# Editing a minibinder against a Clostridiaceae YlxP-like protein

The target is a YlxP-like protein from Clostridiaceae, or possibly one domain of it. Its binding site lies mostly on β-strands, where hydrophobic side chains sit among acidic ones, and extends onto a helix.

Target sequence: MKILVMEITMRVSFVNSLKEKRMILRSIRDKLKNKFNISIAETGDNDNHKSIVLGLCSVSSDKNVLENTSEKIISFIEENLDGEIIDIYSEIEHY

Starting minibinder, 90 residues: SKRLPMAVTLIPNKKQIPELEEMGKSASGEQLAEAERLIEELKVAKDGLEKVLAPMAAGEDEDEEEDEAILEAAVAVHVRAHRFLKKHSQ

In silico complex, binder last:
């Protein structure tokens, strides 16, 4: 059993309020959950409307599946978020 | 179901608690305080995940909003603990 752990920090400079951020956050979170077999939550910057920090986990018996998943998640965010990724934490653990 | 595999993965994460306890033996100040908070939060998350898993295994309907909150909290603390341990292994 292997676990992918990611934390992705995104800057959304166009956002002007926490309400607008929450709408953006829910949209990208829901799209990610629908496309990938992951559990996902906001893990930081909850009071900063210019920043979204998402943490996620995925599980597989195959490390290559997880490596592919991490690459696809990054590409999906780049294609679907009008903002920029400014930090990526990504590790695969054996359990 | 997508919920079951994730919940099962997070429950066996007993590795993080022993690692945090070992680090705490030589830690002090803010580092020790954070390790202790993570241990407590991981224990709470583990208990919550077990409560989510028992009804699912029995095929019972549960409050999806409460279950989702438990799963999200478990993900968040797992990610925080993972980054904390990685940072202090350098």
């Amino acid at each position: 059993m292997k676990i992918l752990v990611m934390e992705i920090t995104m800057r959304v400079s166009f956002v002007n309020s926490l309400k607008e951020k929450r709408m953006i956050l829910r949209s990208i979170r829901d799209k990610l959950k629908n496309k990938f077999n992951i559990s996902i939550a906001e893990t930081g910057d909850n009071d900063n409307h210019k920043s979204i920090v998402l943490g996620l986990c995925s599980v597989s018996s195959d490390k290559n599946v997880l490596e592919n998943t991490s690459e696809k998640i990054i590409s999906f965010i780049e294609e679907n978020l009008d903002g920029e990724i400014i930090d990526i934490y990504s590790e695969i653990e054996h359990y | 179901s997508k919920r079951l595999p994730m919940a099962v993965t997070l429950i066996p994460n007993k590795k993080q608690i022993p690692e945090l306890e070992e680090m705490g033996k030589s830690a002090s100040g803010e580092q020790l305080a954070e390790a202790e908070r993570l241990i407590e939060e991981l224990k709470v998350a583990k208990d919550g995940l077990e409560k989510v898993l028992a009804p699912m295994a029995a095929g019972e309907d549960e409050d999806e909003e409460e279950d989702e909150a438990i799963l999200e909290a478990a993900v968040a603390v797992h990610v925080r603990a993972h980054r904390f341990l990685k940072k202090h292994s350098q």

All structures and binding outcomes here are computed, and none has been measured in an experiment.

The starting binder meets the target through helix 3. Binder Val75 rests on target Ser39, Ile40 and Ala41, and binder Val79 on target Val5, Glu7 and Gly55. Binder His82 hydrogen-bonds to target Tyr89 and Glu93. Salt bridges join binder Glu68 to target Lys33, binder Arg83 to target Glu7 and Asp87, and binder Lys86 to target Glu91.

Each mutant edits the best binder so far, called the parent sequence, and is compared with it. Only improvements are carried forward.

## 1. Arg83→Tyr

Is the Arg83→Tyr mutant worse at binding the target than the parent sequence?

Prediction: Yes, far worse. On helix 3, arginine lies against target Glu7 and Tyr89 and pairs its charge with Glu7 and Asp87. Tyrosine has neither that charge nor that flexibility, and the mutant cannot be placed reliably on the target.

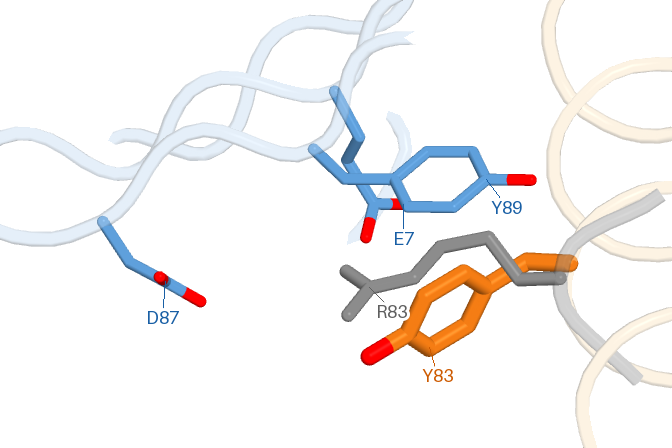
Arg83→Tyr beside target Glu7, Asp87 and Tyr89, with the old side chain gray, the new one orange and target residues blue. These views use one predicted model apiece and draw its polar contacts as dashes; the description keeps to bonds found in a majority of the models.

## 2. His82→Tyr

If the His82→Tyr mutant were made, would it lose grip on the target?

Prediction: Yes, its grip is expected to loosen. This helix 3 histidine nestles among target Val5, Tyr89, Glu91 and Glu93. No dependable binding arrangement emerges with tyrosine, whose larger ring may not fit there.

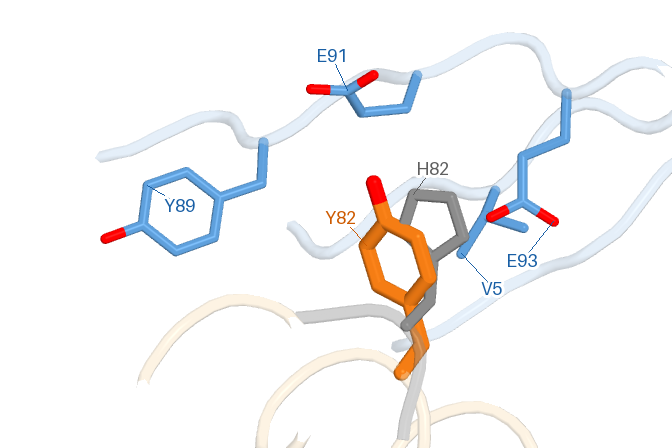
His82→Tyr among target Val5, Tyr89, Glu91 and Glu93.

## 3. Glu72→Arg

With Glu72→Arg, is binding tightened or loosened?

Prediction: Loosened, by the look of it. The glutamate, on helix 3, only grazes target Arg29, Ile40 and Ala41. Arginine hydrogen-bonds to the backbone of target Glu42 and touches Thr43, but the binder sits differently. Reversing the charge near target Arg29 may cost more than these contacts repay.

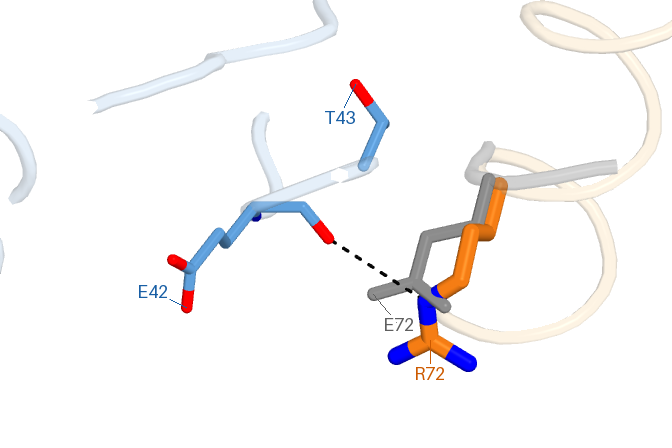
Glu72→Arg near target Glu42 and Thr43, with the old binder overlaid on the new pose.

## 4. Glu72→Tyr

What does Glu72→Tyr do to the binder's affinity?

Prediction: It lowers it sharply, leaving the binder's placement uncertain. Glutamate's faint contacts do not explain so large an effect. Since arginine also fares poorly, the position may prefer negative charge or lack room for bulk.

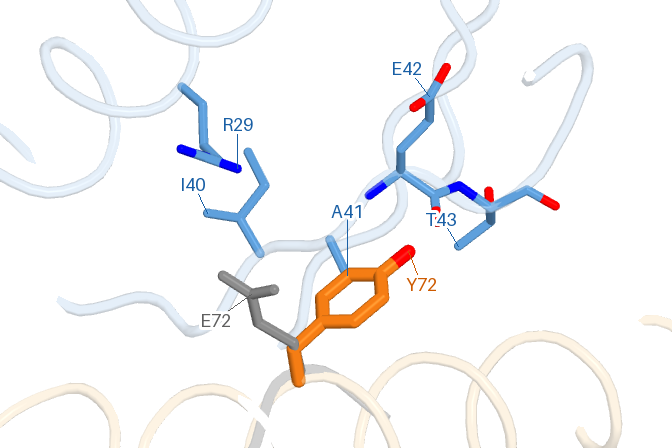
Glu72→Tyr overlaid on the earlier pose, near target Arg29 and Ile40 through Thr43.

## 5. His82→Trp

Suppose His82→Trp is introduced. What happens to binding?

Prediction: It probably weakens. Tryptophan still touches target Val5, Tyr89 and Glu91, but loses histidine's hydrogen bonds to Tyr89 and Glu93. A bigger ring seems a poor exchange for these polar contacts.

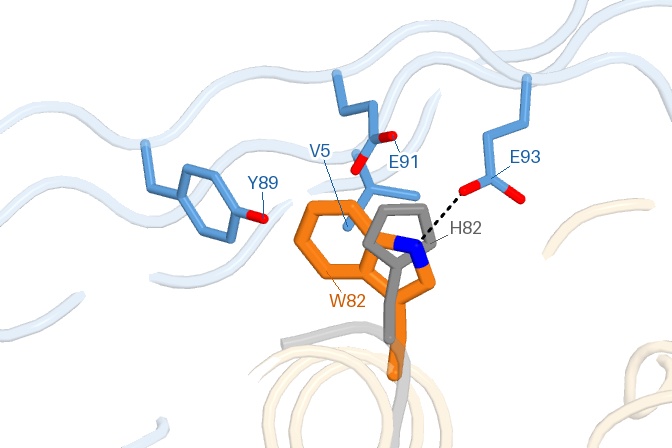
His82→Trp among target Val5, Tyr89, Glu91 and Glu93.

## 6. Arg83→Asn

Does the Arg83→Asn mutant bind less well than the parent sequence?

Prediction: Yes, much less well, and no trustworthy pose is found. Asparagine is polar but short, so it probably can neither lie along target Tyr89 nor reach Glu7 and Asp87 as arginine does.

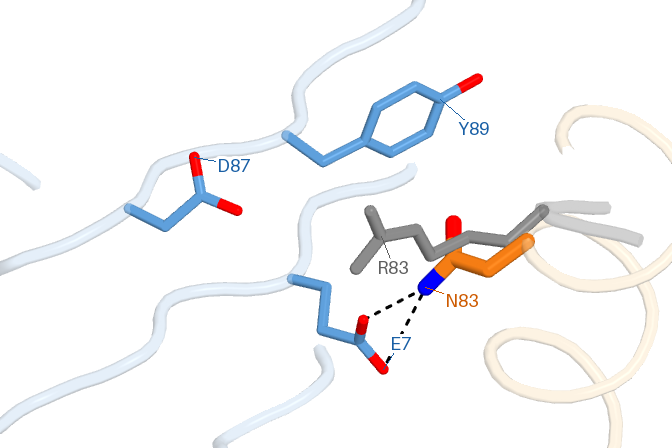
Arg83→Asn beside target Glu7, Asp87 and Tyr89.

## 7. Pro12→Gly

Would the Pro12→Gly mutant lose its hold on the target?

Prediction: No, its hold is expected to tighten. Either residue, on helix 1, just brushes target Tyr95, but binder Val8 now meets target Ile3. Removing a rigid proline may let the helix settle against the target. This mutant becomes the parent sequence.

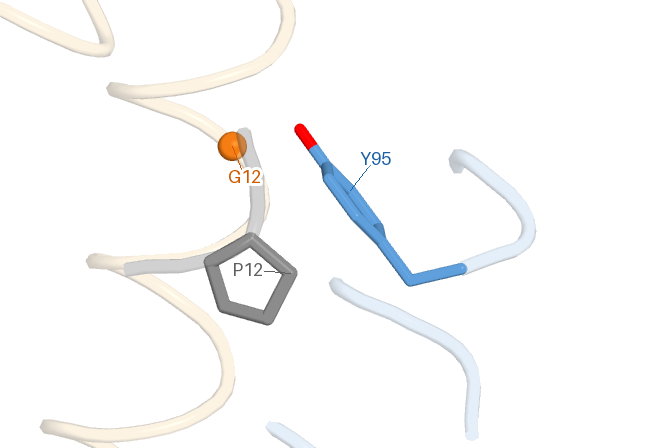
Pro12→Gly near target Tyr95, with the old binder overlaid on the new pose.

## 8. Arg83→Gly

Does Arg83→Gly tighten or loosen binding?

Prediction: It appears to loosen it greatly. In the new parent sequence, arginine forms a salt bridge with target Glu7 and leans on Tyr89. Glycine, lacking a side chain, keeps no lasting contact with the target.

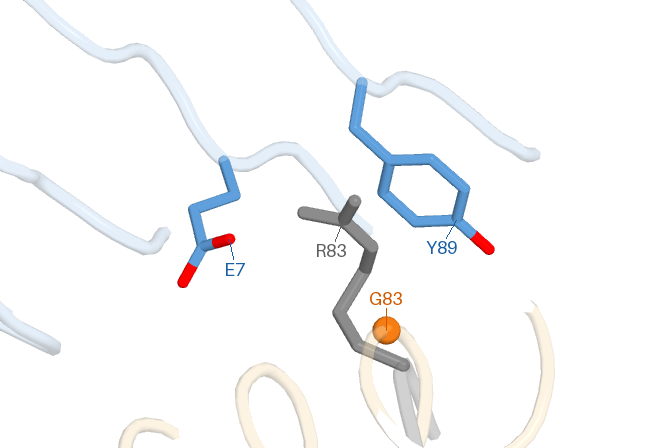
Arg83→Gly beside target Glu7 and Tyr89.

## 9. His78→Leu

How does His78→Leu affect affinity?

Prediction: Affinity holds about steady. This helix 3 position trades a hydrogen bond to target Glu93 for hydrophobic contact with Ile3. Binder His82 also loses its bond to Glu93, and binder Val8 leaves Ile3, while binder Lys86 gains a salt bridge to Glu93. The changes may roughly cancel.

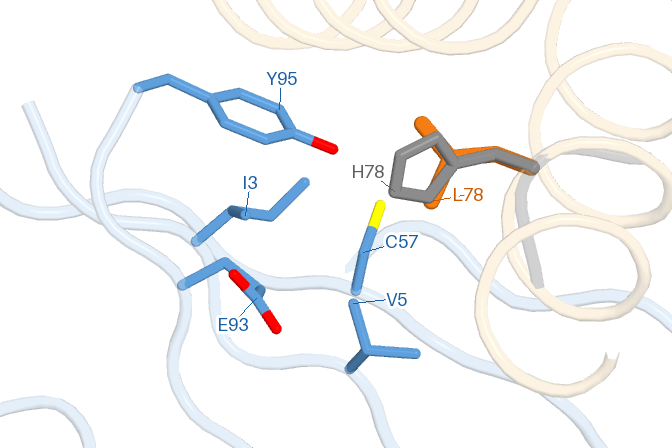
His78→Leu among target Ile3, Val5, Cys57, Glu93 and Tyr95.

## 10. Lys15→Arg

Suppose the binder carries Lys15→Arg. What happens to its binding?

Prediction: Probably little at all. On helix 1, lysine has no consistent partner, whereas arginine reaches target Tyr95. Meanwhile the salt bridge from binder Lys86 to target Glu91 disappears, perhaps offsetting the gain.

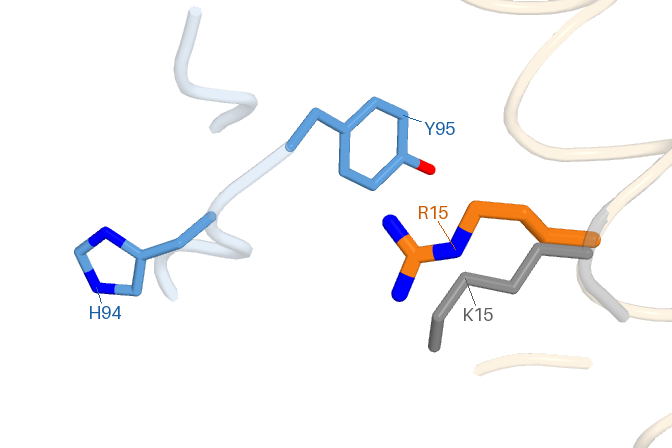
Lys15→Arg near target His94 and Tyr95.

## 11. Ala76→Val

Is the Ala76→Val mutant a poorer binder than the parent sequence?

Prediction: No, it is about equivalent. Alanine, on helix 3, skims target Ala41, Glu42 and Thr43. The larger valine presses against Thr43, but binder Val79 loses that same partner. New contacts from binder Pro5 to target Ser39 and binder His78 to target Cys57 bring no clear benefit.

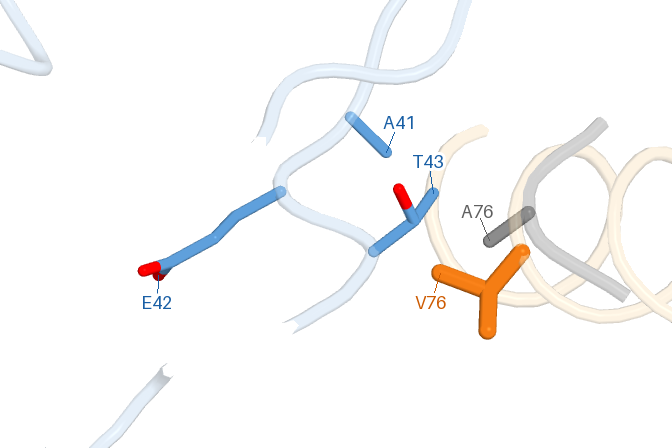
Ala76→Val beside target Ala41, Glu42 and Thr43.

## 12. His82→Asn

If the His82→Asn mutant were made, would its grip slacken?

Prediction: No, it should stay much the same. Asparagine keeps contact with target Val5 and the hydrogen bonds to Tyr89 and Glu93, though it drops the one histidine now makes to Glu91. Binder Arg83 regains target Asp87, and binder Lys86 settles against target Tyr89 and Glu91. The ring appears dispensable.

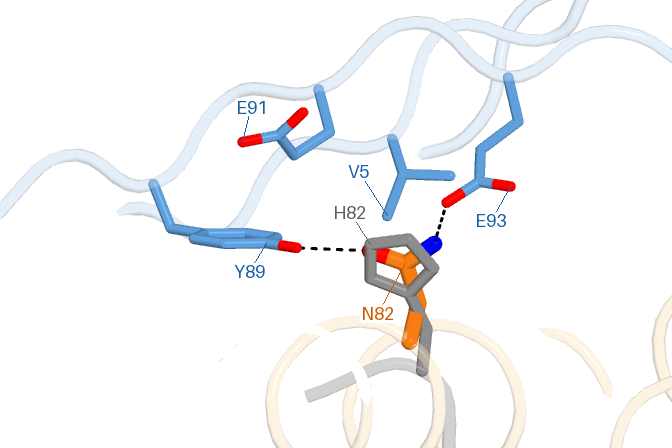
His82→Asn among target Val5, Tyr89, Glu91 and Glu93.

## 13. His82→Ser

With His82→Ser, is binding tighter or looser?

Prediction: Tighter, it seems. Serine gives up target Val5 and Glu91, keeps hydrogen bonds to Tyr89 and Glu93, and adds a backbone hydrogen bond with Tyr89. Elsewhere, binder Ile11 meets target Met1, binder His78 meets target Ile3, and binder Arg83 pairs with target Asp87. A small polar residue may let its neighbors seat better. This mutant, which retains Gly12, becomes the parent sequence.

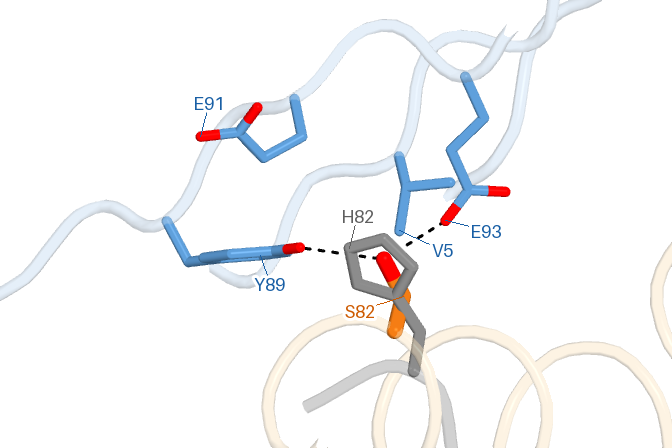
His82→Ser among target Val5, Tyr89, Glu91 and Glu93.

## 14. Glu36→Lys

What does Glu36→Lys do to affinity?

Prediction: Nothing meaningful. Neither residue at this helix 2 position steadily engages the target, which probably explains why a charge reversal is tolerated.

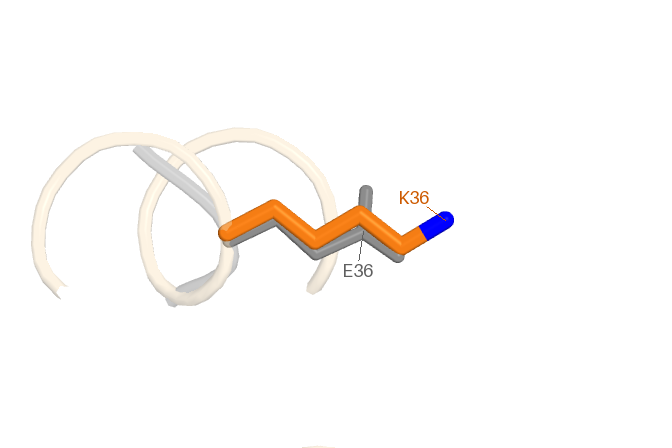
Glu36→Lys, with no target residue close enough to draw.

## 15. His78→Leu with Ser82

Is His78→Leu worse for binding than the parent sequence, which now carries Ser82?

Prediction: Yes, far worse. Histidine here touches target Ile3 and Cys57 and hydrogen-bonds to Glu93, whereas leucine touches Val5 and Cys57. Binder Ile11 loses target Met1 and binder Val79 loses target Thr43, although binder Glu72 gains a salt bridge to target Arg29. The same edit is neutral in mutant 9, so the fit around Ser82 seems to depend on His78.

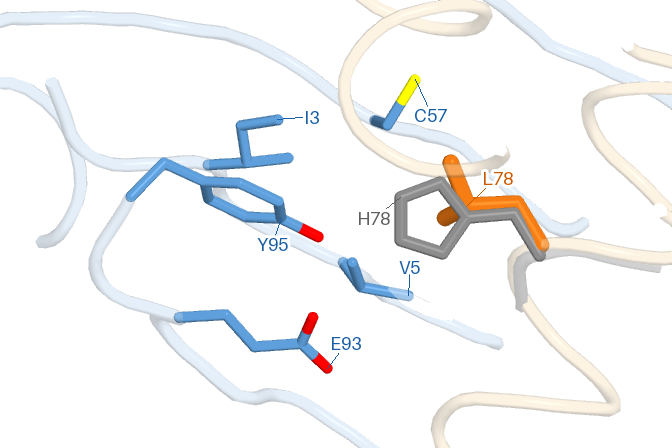
His78→Leu among target Ile3, Val5, Cys57, Glu93 and Tyr95.

## 16. Ile11→Ala

Suppose Ile11→Ala is introduced. How does binding respond?

Prediction: It probably changes little. Isoleucine, on helix 1, lies against target Met1 and Tyr95, while alanine scarcely reaches Tyr95. These contacts with the ends of the target chain apparently contribute little.

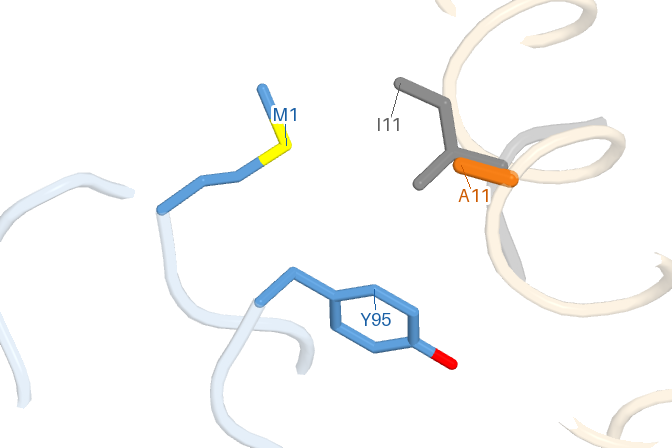
Ile11→Ala near target Met1 and Tyr95.

## 17. Val77→Ser

Would the Val77→Ser mutant lose grip on the target?

Prediction: No, its grip should stay about the same. Although on helix 3, neither residue makes sustained contact with the target. Binder Arg80 gains a hydrogen bond to the backbone of target Thr43, without evident benefit.

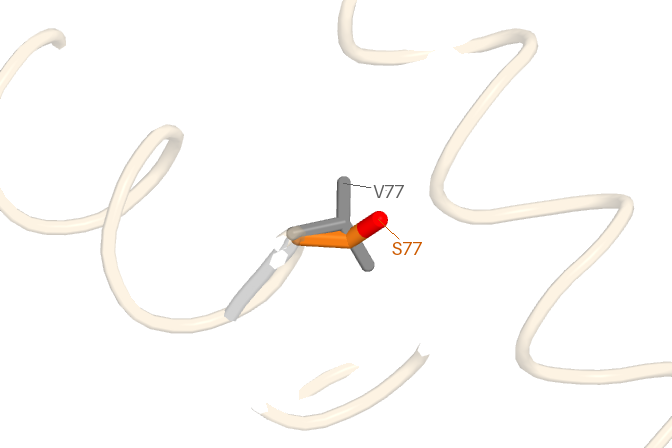
Val77→Ser, with no target residue close enough to draw.

## 18. Val79→Tyr

With Val79→Tyr, is binding tightened or loosened?

Prediction: Greatly loosened, by the look of it. Valine, on helix 3, fits among target Val5, Glu7, Thr43 and Gly55. With tyrosine, the binder shifts and this position loses steady contact. The shallow hollow expected over a glycine may hold valine but not a large ring.

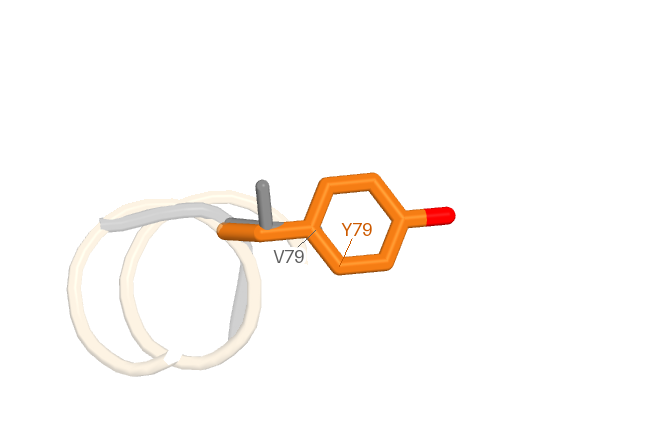
Val79→Tyr, with the old binder overlaid on the new pose and no target residue close enough to draw.

## 19. Arg83→Met

What does Arg83→Met do to the binder's affinity?

Prediction: Affinity holds roughly steady. Methionine forfeits the salt bridges to target Glu7 and Asp87 but lies against Glu7 and Tyr89. Given the poor results for tyrosine, asparagine and glycine, a long, flexible side chain may matter more than charge, though those mutants have earlier parent sequences.

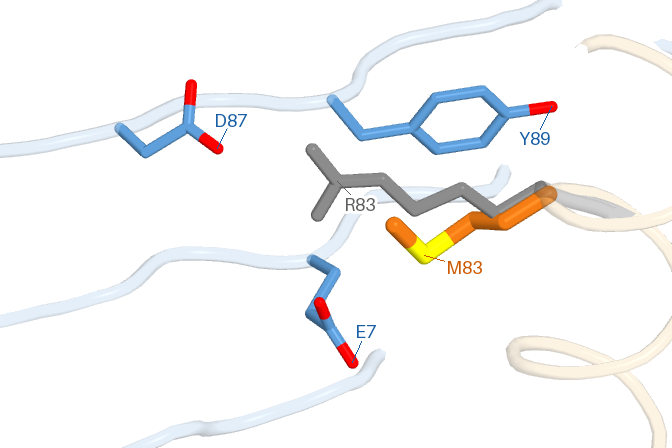
Arg83→Met beside target Glu7, Asp87 and Tyr89.

## What this target wants

The best design is mutant 13, which carries Pro12→Gly and His82→Ser and is predicted to bind far better than the start, with a confidently modelled interface.

Final sequence: SKRLPMAVTLIGNKKQIPELEEMGKSASGEQLAEAERLIEELKVAKDGLEKVLAPMAAGEDEDEEEDEAILEAAVAVHVRASRFLKKHSQ

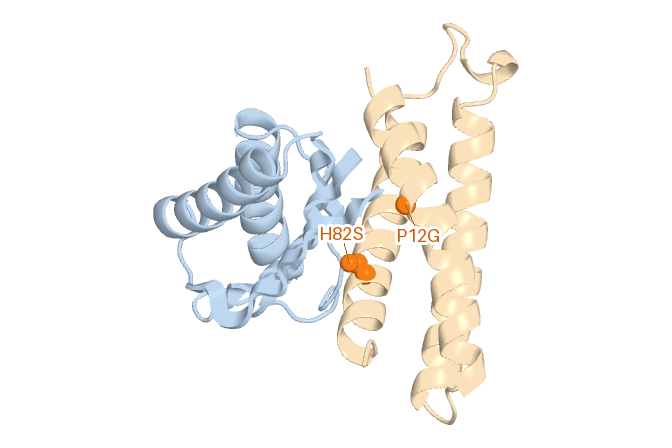
The final complex, with the target pale blue, the binder pale orange and side chains that differ from the start as orange spheres.

The predictions favor helix 3 lying across the target's strands, anchored by binder positions 78, 79, 82 and 83. They favor compact valine at 79, over target Val5 and Gly55, and a small polar residue at 82, best of all serine, bonding to target Tyr89 and Glu93. Alongside that serine, histidine is preferred at 78, where it also reaches target Glu93. Position 83 suits a long, flexible side chain, arginine or methionine, against target Glu7 and Tyr89.

Glutamate is favored at binder position 72, and glycine over proline at 12, where helix 1 approaches the target. Binder Val8 and Val75 add packing and Glu68 and Lys86 add salt bridges, though no edit tests them. Positions 11, 15, 36, 76 and 77 tolerate the edits tried.

The predictions argue against large aromatic residues at binder positions 72, 79, 82 and 83, arginine at 72, short residues at 83, and leucine at 78 once serine occupies 82.